User: The target is a portion of BarA, a bacterial signal transduction histidine kinase, and the binder is a nanobody.

Target sequence: MKVLYIDDSPLQIKLMGIFLKNNPKLELVPAQSGKEGIYKAQNEPTDIILLDMEMPEMDGEAVLKALKQSHLTSDIPVIMFTSSDEPGLEEKLVNLGAAAFLKKPHGIQALNNTITMVIDRAN

Starting nanobody: QVQLVESGGGLVQAGGSLRLSCAASGFTDPILFSYWYRQAPGKEREWVAAILVEDDETEYADSVKGRFTISRDNAKNTVYLQMNSLKPEDTAVYYCYVLSDNGYWGQGTQVTVSA

Computed backbone of the complex, before any changes:
Amino acid sequence: MKVLYIDDSPLQIKLMGIFLKNNPKLELVPAQSGKEGIYKAQNEPTDIILLDMEMPEMDGEAVLKALKQSHLTSDIPVIMFTSSDEPGLEEKLVNLGAAAFLKKPHGIQALNNTITMVIDRAN
Amino acid sequence: QVQLVESGGGLVQAGGSLRLSCAASGFTDPILFSYWYRQAPGKEREWVAAILVEDDETEYADSVKGRFTISRDNAKNTVYLQMNSLKPEDTAVYYCYVLSDNGYWGQGTQVTVSA
């Protein structure tokens, strides 16, 4: 099962690899920008997208909109990650088509439970 | 039982330095990652610095780059934040967050930077 992780931070990509190594069913596919992430989602098989909200140039909300507007990617579940406490943000992202929302920082167990729940509902 | 003991906060004049410590004990799973966060009155808690235990690779928020340094002492299971060239806007409660099987917050230590 291929997990596309879109985050501009090399350190966060390394950490996500460590998080997922305890689940051998999951294969991490990294993308370090919104544009790279959209390209990979459109051109490679992807079962789930993990999308960081706070990125330069093309933030996670813009990426989410682009993914949900394309027939190639609109059916791929997207989990949003943010450190923001902005009121109403989760509802806004769900209305834009996000499958789930996870507030940073989070533990390995919260991440794995969220991924499992989203995958189980897509089946 | 997991414990995080933060220390090193206090009152300092602008341009001064402080060194924060977060001593971790009681972990049965490997510590993977450590963070420093801060929260000023009336603001959201914000990330400051991070260190990956595997290779000591670090990242910093733009507001503290070049002034703050995160580091670890593996033998003491302790993460540090060296804060140099402190500014009044660095005034906040500083929290460590340690990631292993779960994430664990310290109780915070007050840093106050006077003009």

What is the site like?

Model: It combines helical target residues, including L11, K14, L15, I18, F19 and I108, with loop residues such as S9, D85 and P105. The structures and binding outcomes here are all computed, not measured. Numbering runs sequentially along each chain, without an antibody scheme. Each mutant is made from and compared with the template, the best design so far.

User: What does D55Y in the binder's CDR2 do?

Model: This mutant is predicted to bind far worse. D55 forms a salt bridge with target K14, and with tyrosine the nanobody cannot be placed reliably. Losing the negative charge beside that lysine is a likely cause.

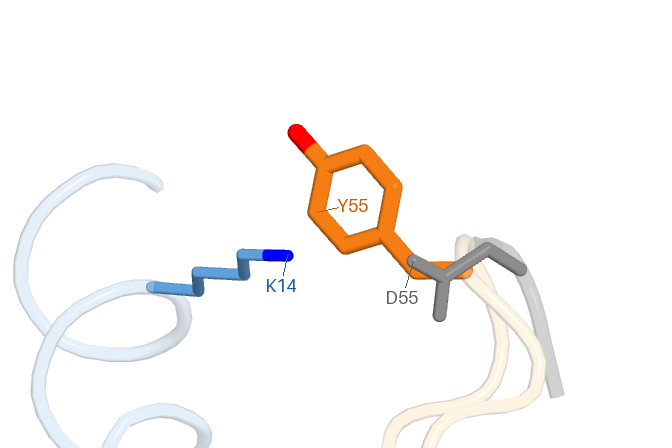
D55Y is shown with target K14, with the old side chain gray, the new one orange and target residues blue. In every panel, a dashed line is a polar contact in that particular model; some don't hold up in repeat predictions, and the text doesn't count them.

User: And L52Y, in the same loop?

Model: Predicted binding is far worse. L52 rests against target L11 and K14. The mutant has no dependable binding geometry, perhaps because a large ring cannot fit where leucine does.

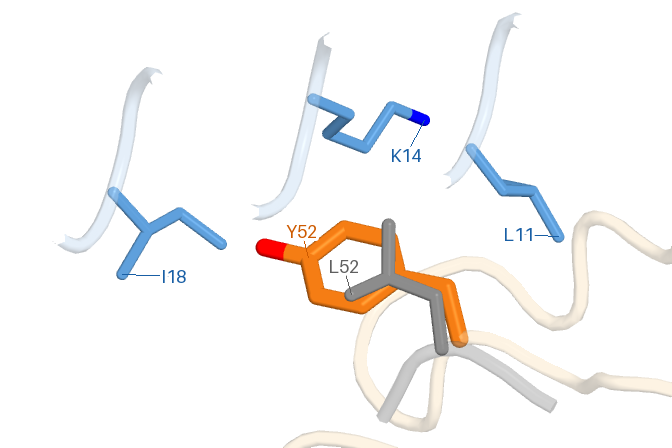
L52Y is shown with target L11, K14 and I18.

User: What about S100L in CDR3?

Model: It is predicted to bind about as well, so serine stays. S100 only grazes target I108, and leucine finds no lasting contact. Binder Y35 gains contact with target P105, while binder L32 loses target I18 and binder L99 loses target L15.

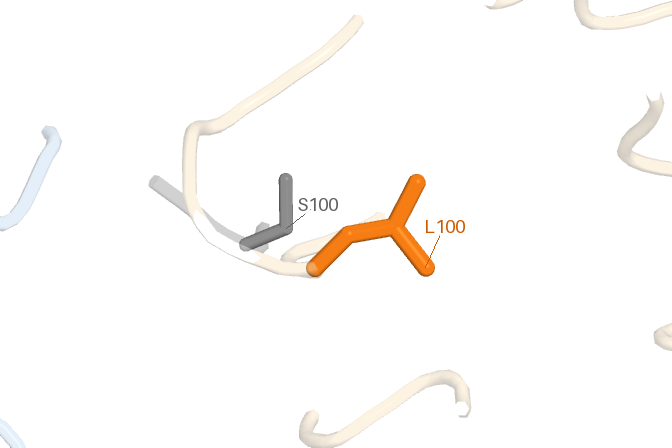
S100L is shown with no target residue close enough to draw.

User: How does E59I in CDR2 fare?

Model: It is expected to bind far worse. E59 hydrogen-bonds to target S9 and the backbone of target L11, and also lies against L11. Isoleucine's side chain cannot form those bonds, which may explain why no convincing complex emerges.

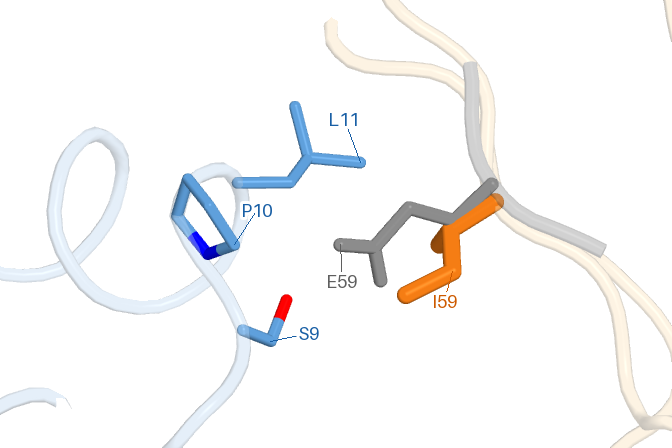
E59I appears beside target S9, P10 and L11.

User: What happens with L32H in CDR1?

Model: Predicted binding is essentially unchanged, and the template keeps leucine. Both side chains contact target I18, so this spot seems to tolerate a more polar ring.

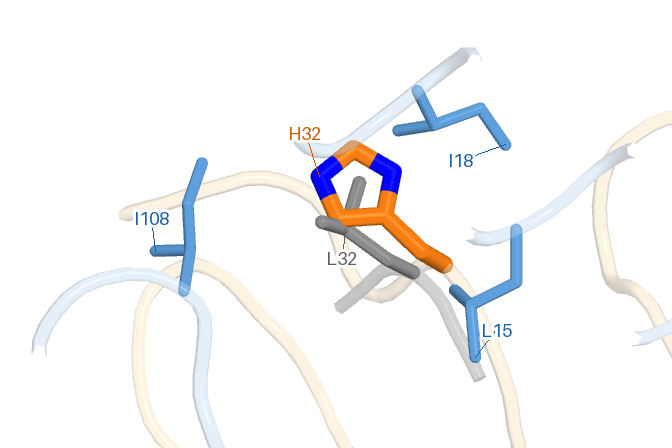
L32H is shown with target L15, I18 and I108.

User: And L99V in CDR3?

Model: The mutant is predicted to bind about the same and is not kept. Leucine contacts target L15, F19 and G107, whereas valine contacts F19 and I108. Binder F33 trades target L11 for F19. Binder Y97 gains a hydrogen bond to the target backbone at G107, while binder E59 loses its own at L11. These shifts may cancel out.

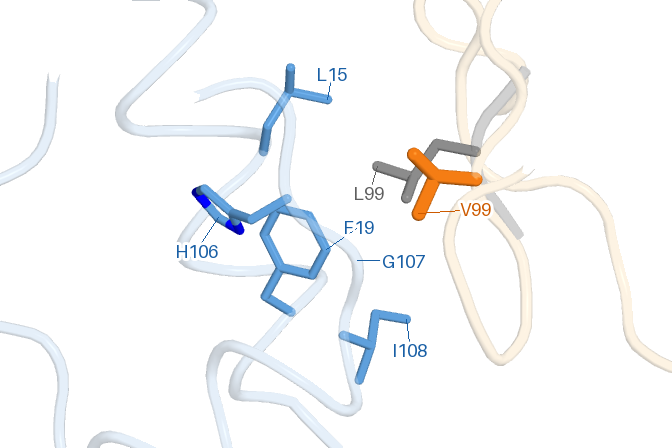
L99V appears among target L15, F19, H106, G107 and I108.

User: What does S100M do?

Model: It leaves predicted binding about level, so the template stands. Methionine, like serine, only brushes target I108. Binder Y35 gains target P105 and binder Y97 hydrogen-bonds to the backbone of target H106. However, binder R45 approaches the like-charged target K103, and binder L32 and L99 lose target I18 and L15, respectively.

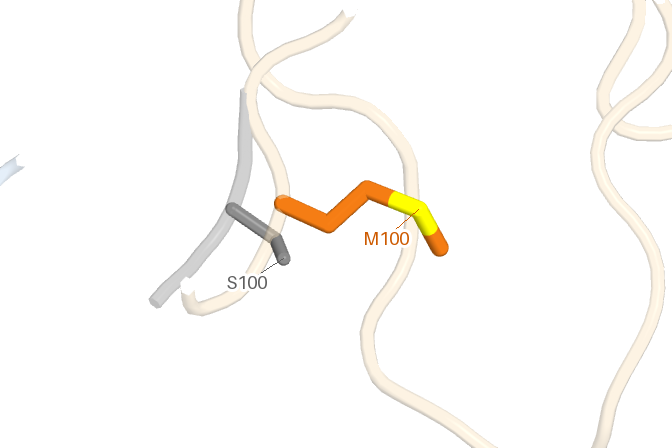
S100M is shown with no target residue in drawing range.

User: How about E57F in CDR2?

Model: This replacement is predicted to bind worse. E57 touches target L11 and forms a salt bridge with target K14. Phenylalanine removes the charge and adds a rigid ring, but the mutant's placement is too uncertain to describe new contacts.

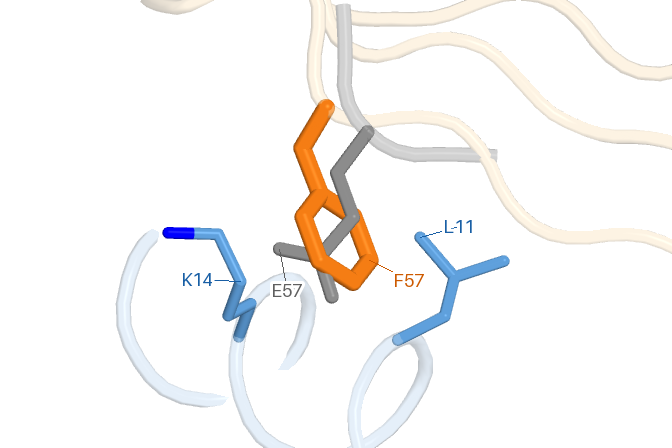
E57F is shown with target L11 and K14.

User: And E57M?

Model: The mutant is predicted to bind better and becomes the template. Methionine gives up the salt bridge but stays against target L11, while binder Y35 gains target P105 and binder L52 gains target L15. The charge here thus seems dispensable. A flexible nonpolar chain probably suits L11, and phenylalanine's problem may be its shape.

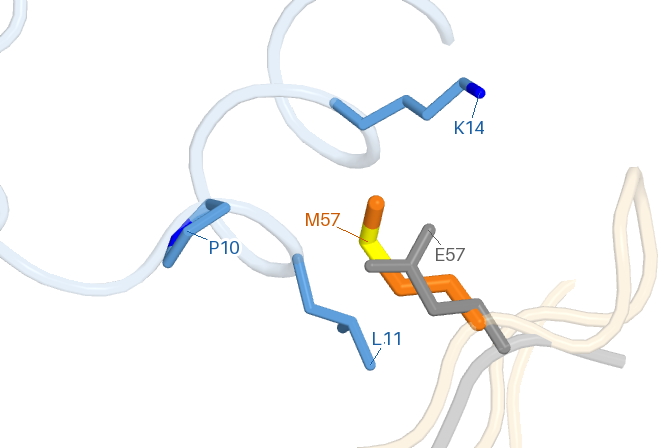
E57M appears beside target P10, L11 and K14.

User: What does E59V do on this template?

Model: Far worse binding is predicted, with no trustworthy arrangement of the complex. Valine cannot reproduce glutamate's hydrogen bonds to target S9 and the L11 backbone. As with isoleucine, a branched nonpolar side chain seems a poor match for these polar groups at the start of a helix.

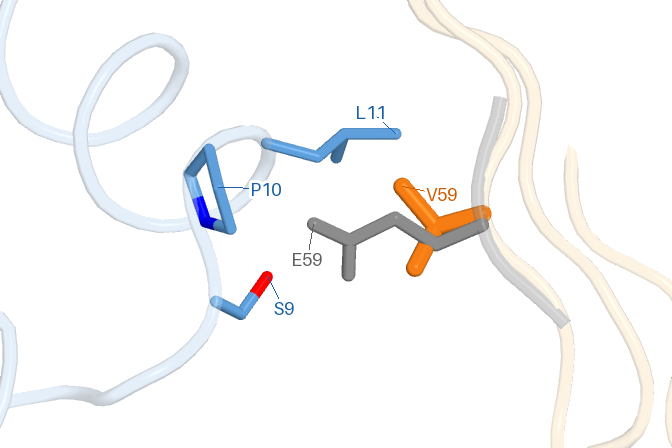
E59V, laid onto the earlier design's pose, is shown with target S9, P10 and L11.

User: And S100G in CDR3?

Model: Predicted binding hardly moves, and serine stays. Glycine loses the faint touch on target I108. With leucine and methionine also neutral, this side chain appears to contribute little.

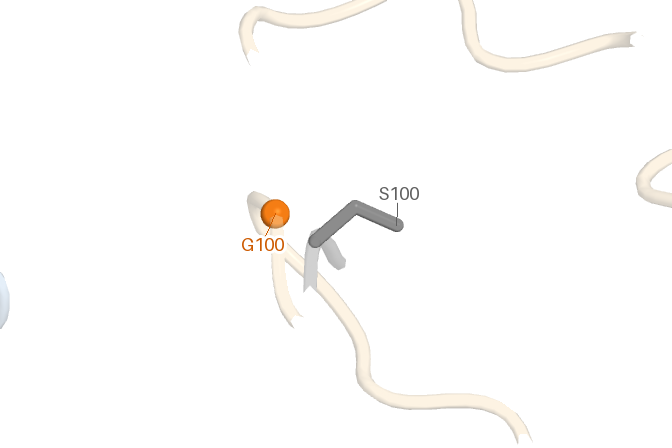
S100G is shown with no target residue near enough to include.

User: What about Y97Q, also in CDR3?

Model: It is predicted to bind worse. Glutamine still contacts target P105, as tyrosine does, but binder L99 loses target F19. Aromatic rings often stack well on proline, so glutamine may make a poorer version of that contact.

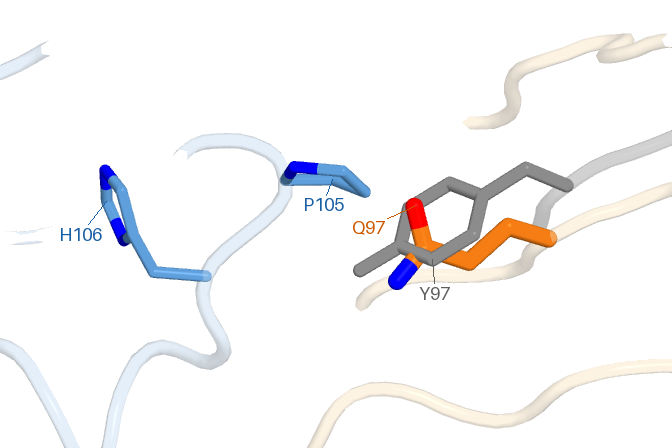
Y97Q appears beside target P105 and H106.

User: How does A50M in CDR2 fare?

Model: The prediction is far worse binding. Alanine just reaches target L11, and with methionine the nanobody has no well-defined position. There may be too little room for a long side chain.

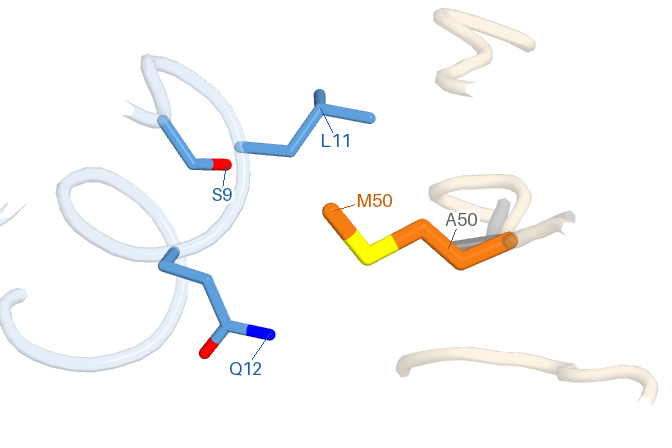
A50M is shown with target S9, L11 and Q12.

User: And next to it, I51A?

Model: This mutant is expected to bind worse. Isoleucine only skims target L11, and alanine has no stable contact. Binder Y35 also loses target P105, and binder L52 loses target L15. I51 may therefore support the residues that face the target.

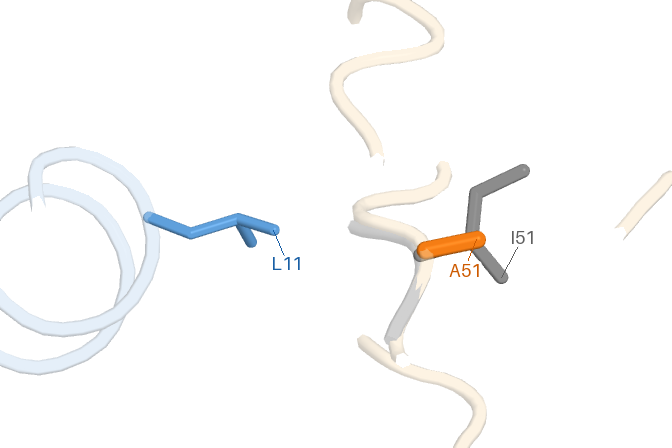
I51A is shown with target L11.

User: What happens with L99A in CDR3?

Model: It is predicted to bind far better and joins E57M in the template. Leucine contacts target F19 in the preceding template, while alanine makes no persistent contact. Instead, binder L32 reaches target F19 and I108, and binder F33 reaches F19. Removing bulk plausibly lets CDR1 settle onto this hydrophobic patch. Valine, tried on the starting design, may not remove enough.

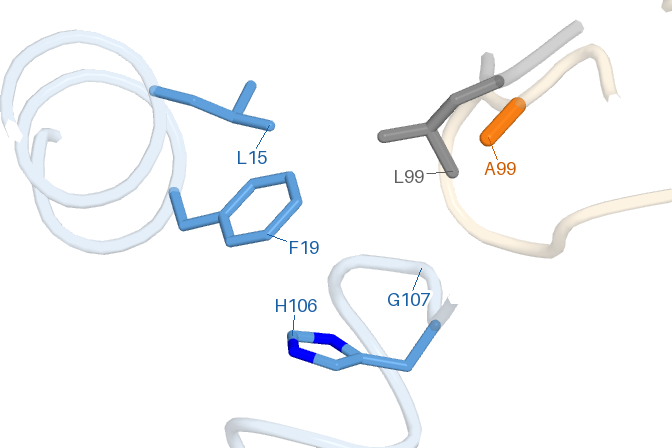
L99A appears among target L15, F19, H106 and G107.

User: And D101M in that loop?

Model: Binding is predicted to be worse. The backbone of D101 hydrogen-bonds to the backbones of target I108 and Q109. Methionine contacts target F19 instead, while binder L32 loses target I108 and binder E54 loses target I18. Since the lost bonds belong to the backbone, the replacement probably shifts the loop.

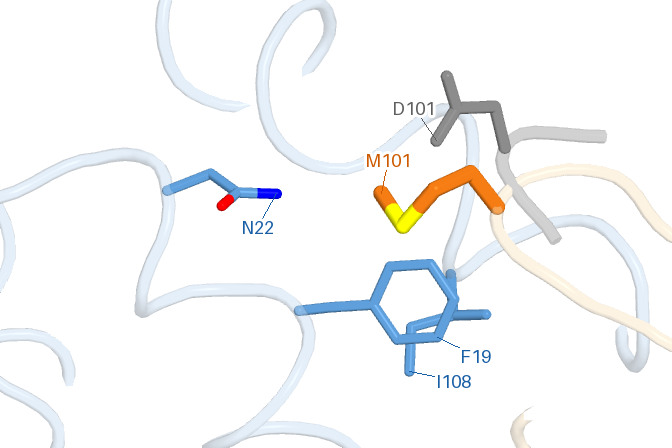
D101M is shown with target F19, N22 and I108.

User: What does F33V in CDR1 do?

Model: Better binding is predicted, so it is carried forward. Phenylalanine contacts target L15 and F19, and valine keeps only L15, but binder S100 gains a backbone-to-backbone hydrogen bond with target I108. The smaller side chain may let CDR3 sit closer.

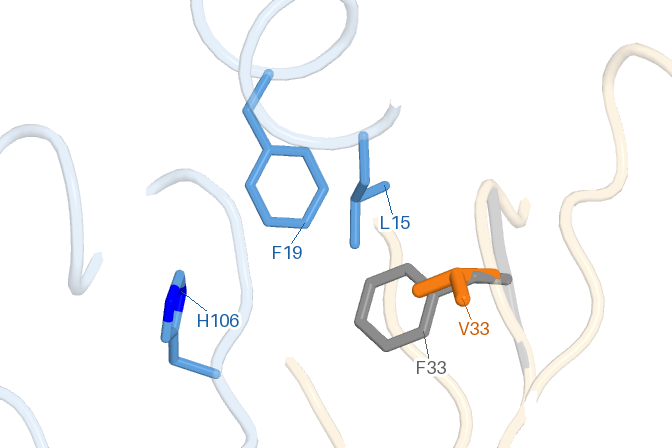
F33V appears beside target L15, F19 and H106.

User: Which design is best overall?

Model: The one carrying E57M, L99A and F33V. It is predicted to bind far better than the starting nanobody, and its interface is modelled with confidence.

Final sequence: QVQLVESGGGLVQAGGSLRLSCAASGFTDPILVSYWYRQAPGKEREWVAAILVEDDMTEYADSVKGRFTISRDNAKNTVYLQMNSLKPEDTAVYYCYVASDNGYWGQGTQVTVSA

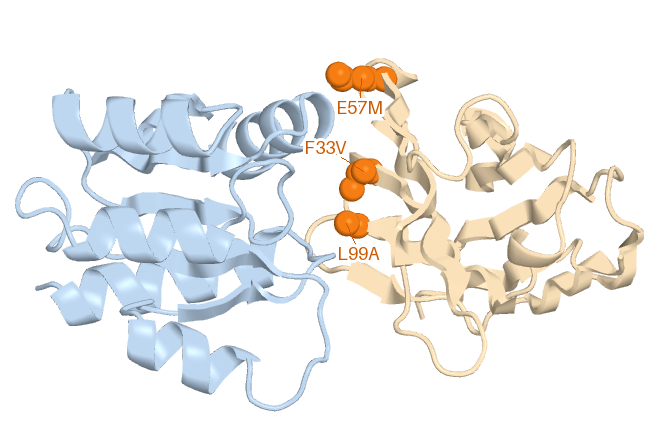
The whole final complex is shown with the target pale blue, the binder pale orange and the side chains of V33, M57 and A99 as orange spheres.

User: What does this target want from a binder?

Model: The predictions favor modest nonpolar side chains over the target's hydrophobic helices. Binder A50, L52 and the flexible M57 gather around target L11, binder V33 meets target L15, and binder L32 covers target I18, F19 and I108. A small residue at binder position 99 appears to make room for this fit, and binder I51 seems to support it. Around target P105, the modelled interface uses the binder's aromatic Y35, Y37, Y97 and W105, though only Y97 is probed by a replacement.

The favored polar anchors are binder E59, hydrogen-bonding to target S9 and the L11 backbone, and binder D55, pairing with target K14. The binder's backbone at 100 and 101 bonds to the target's at I108 and Q109. Position 100 tolerates varied side chains in the earlier templates, while aspartate is preferred to methionine at 101.

In the binder, the predictions argue against extra bulk at 50 and 52, aromatic rings at 55 and 57, branched nonpolar residues at 59, and trimming I51 or giving up the ring of Y97.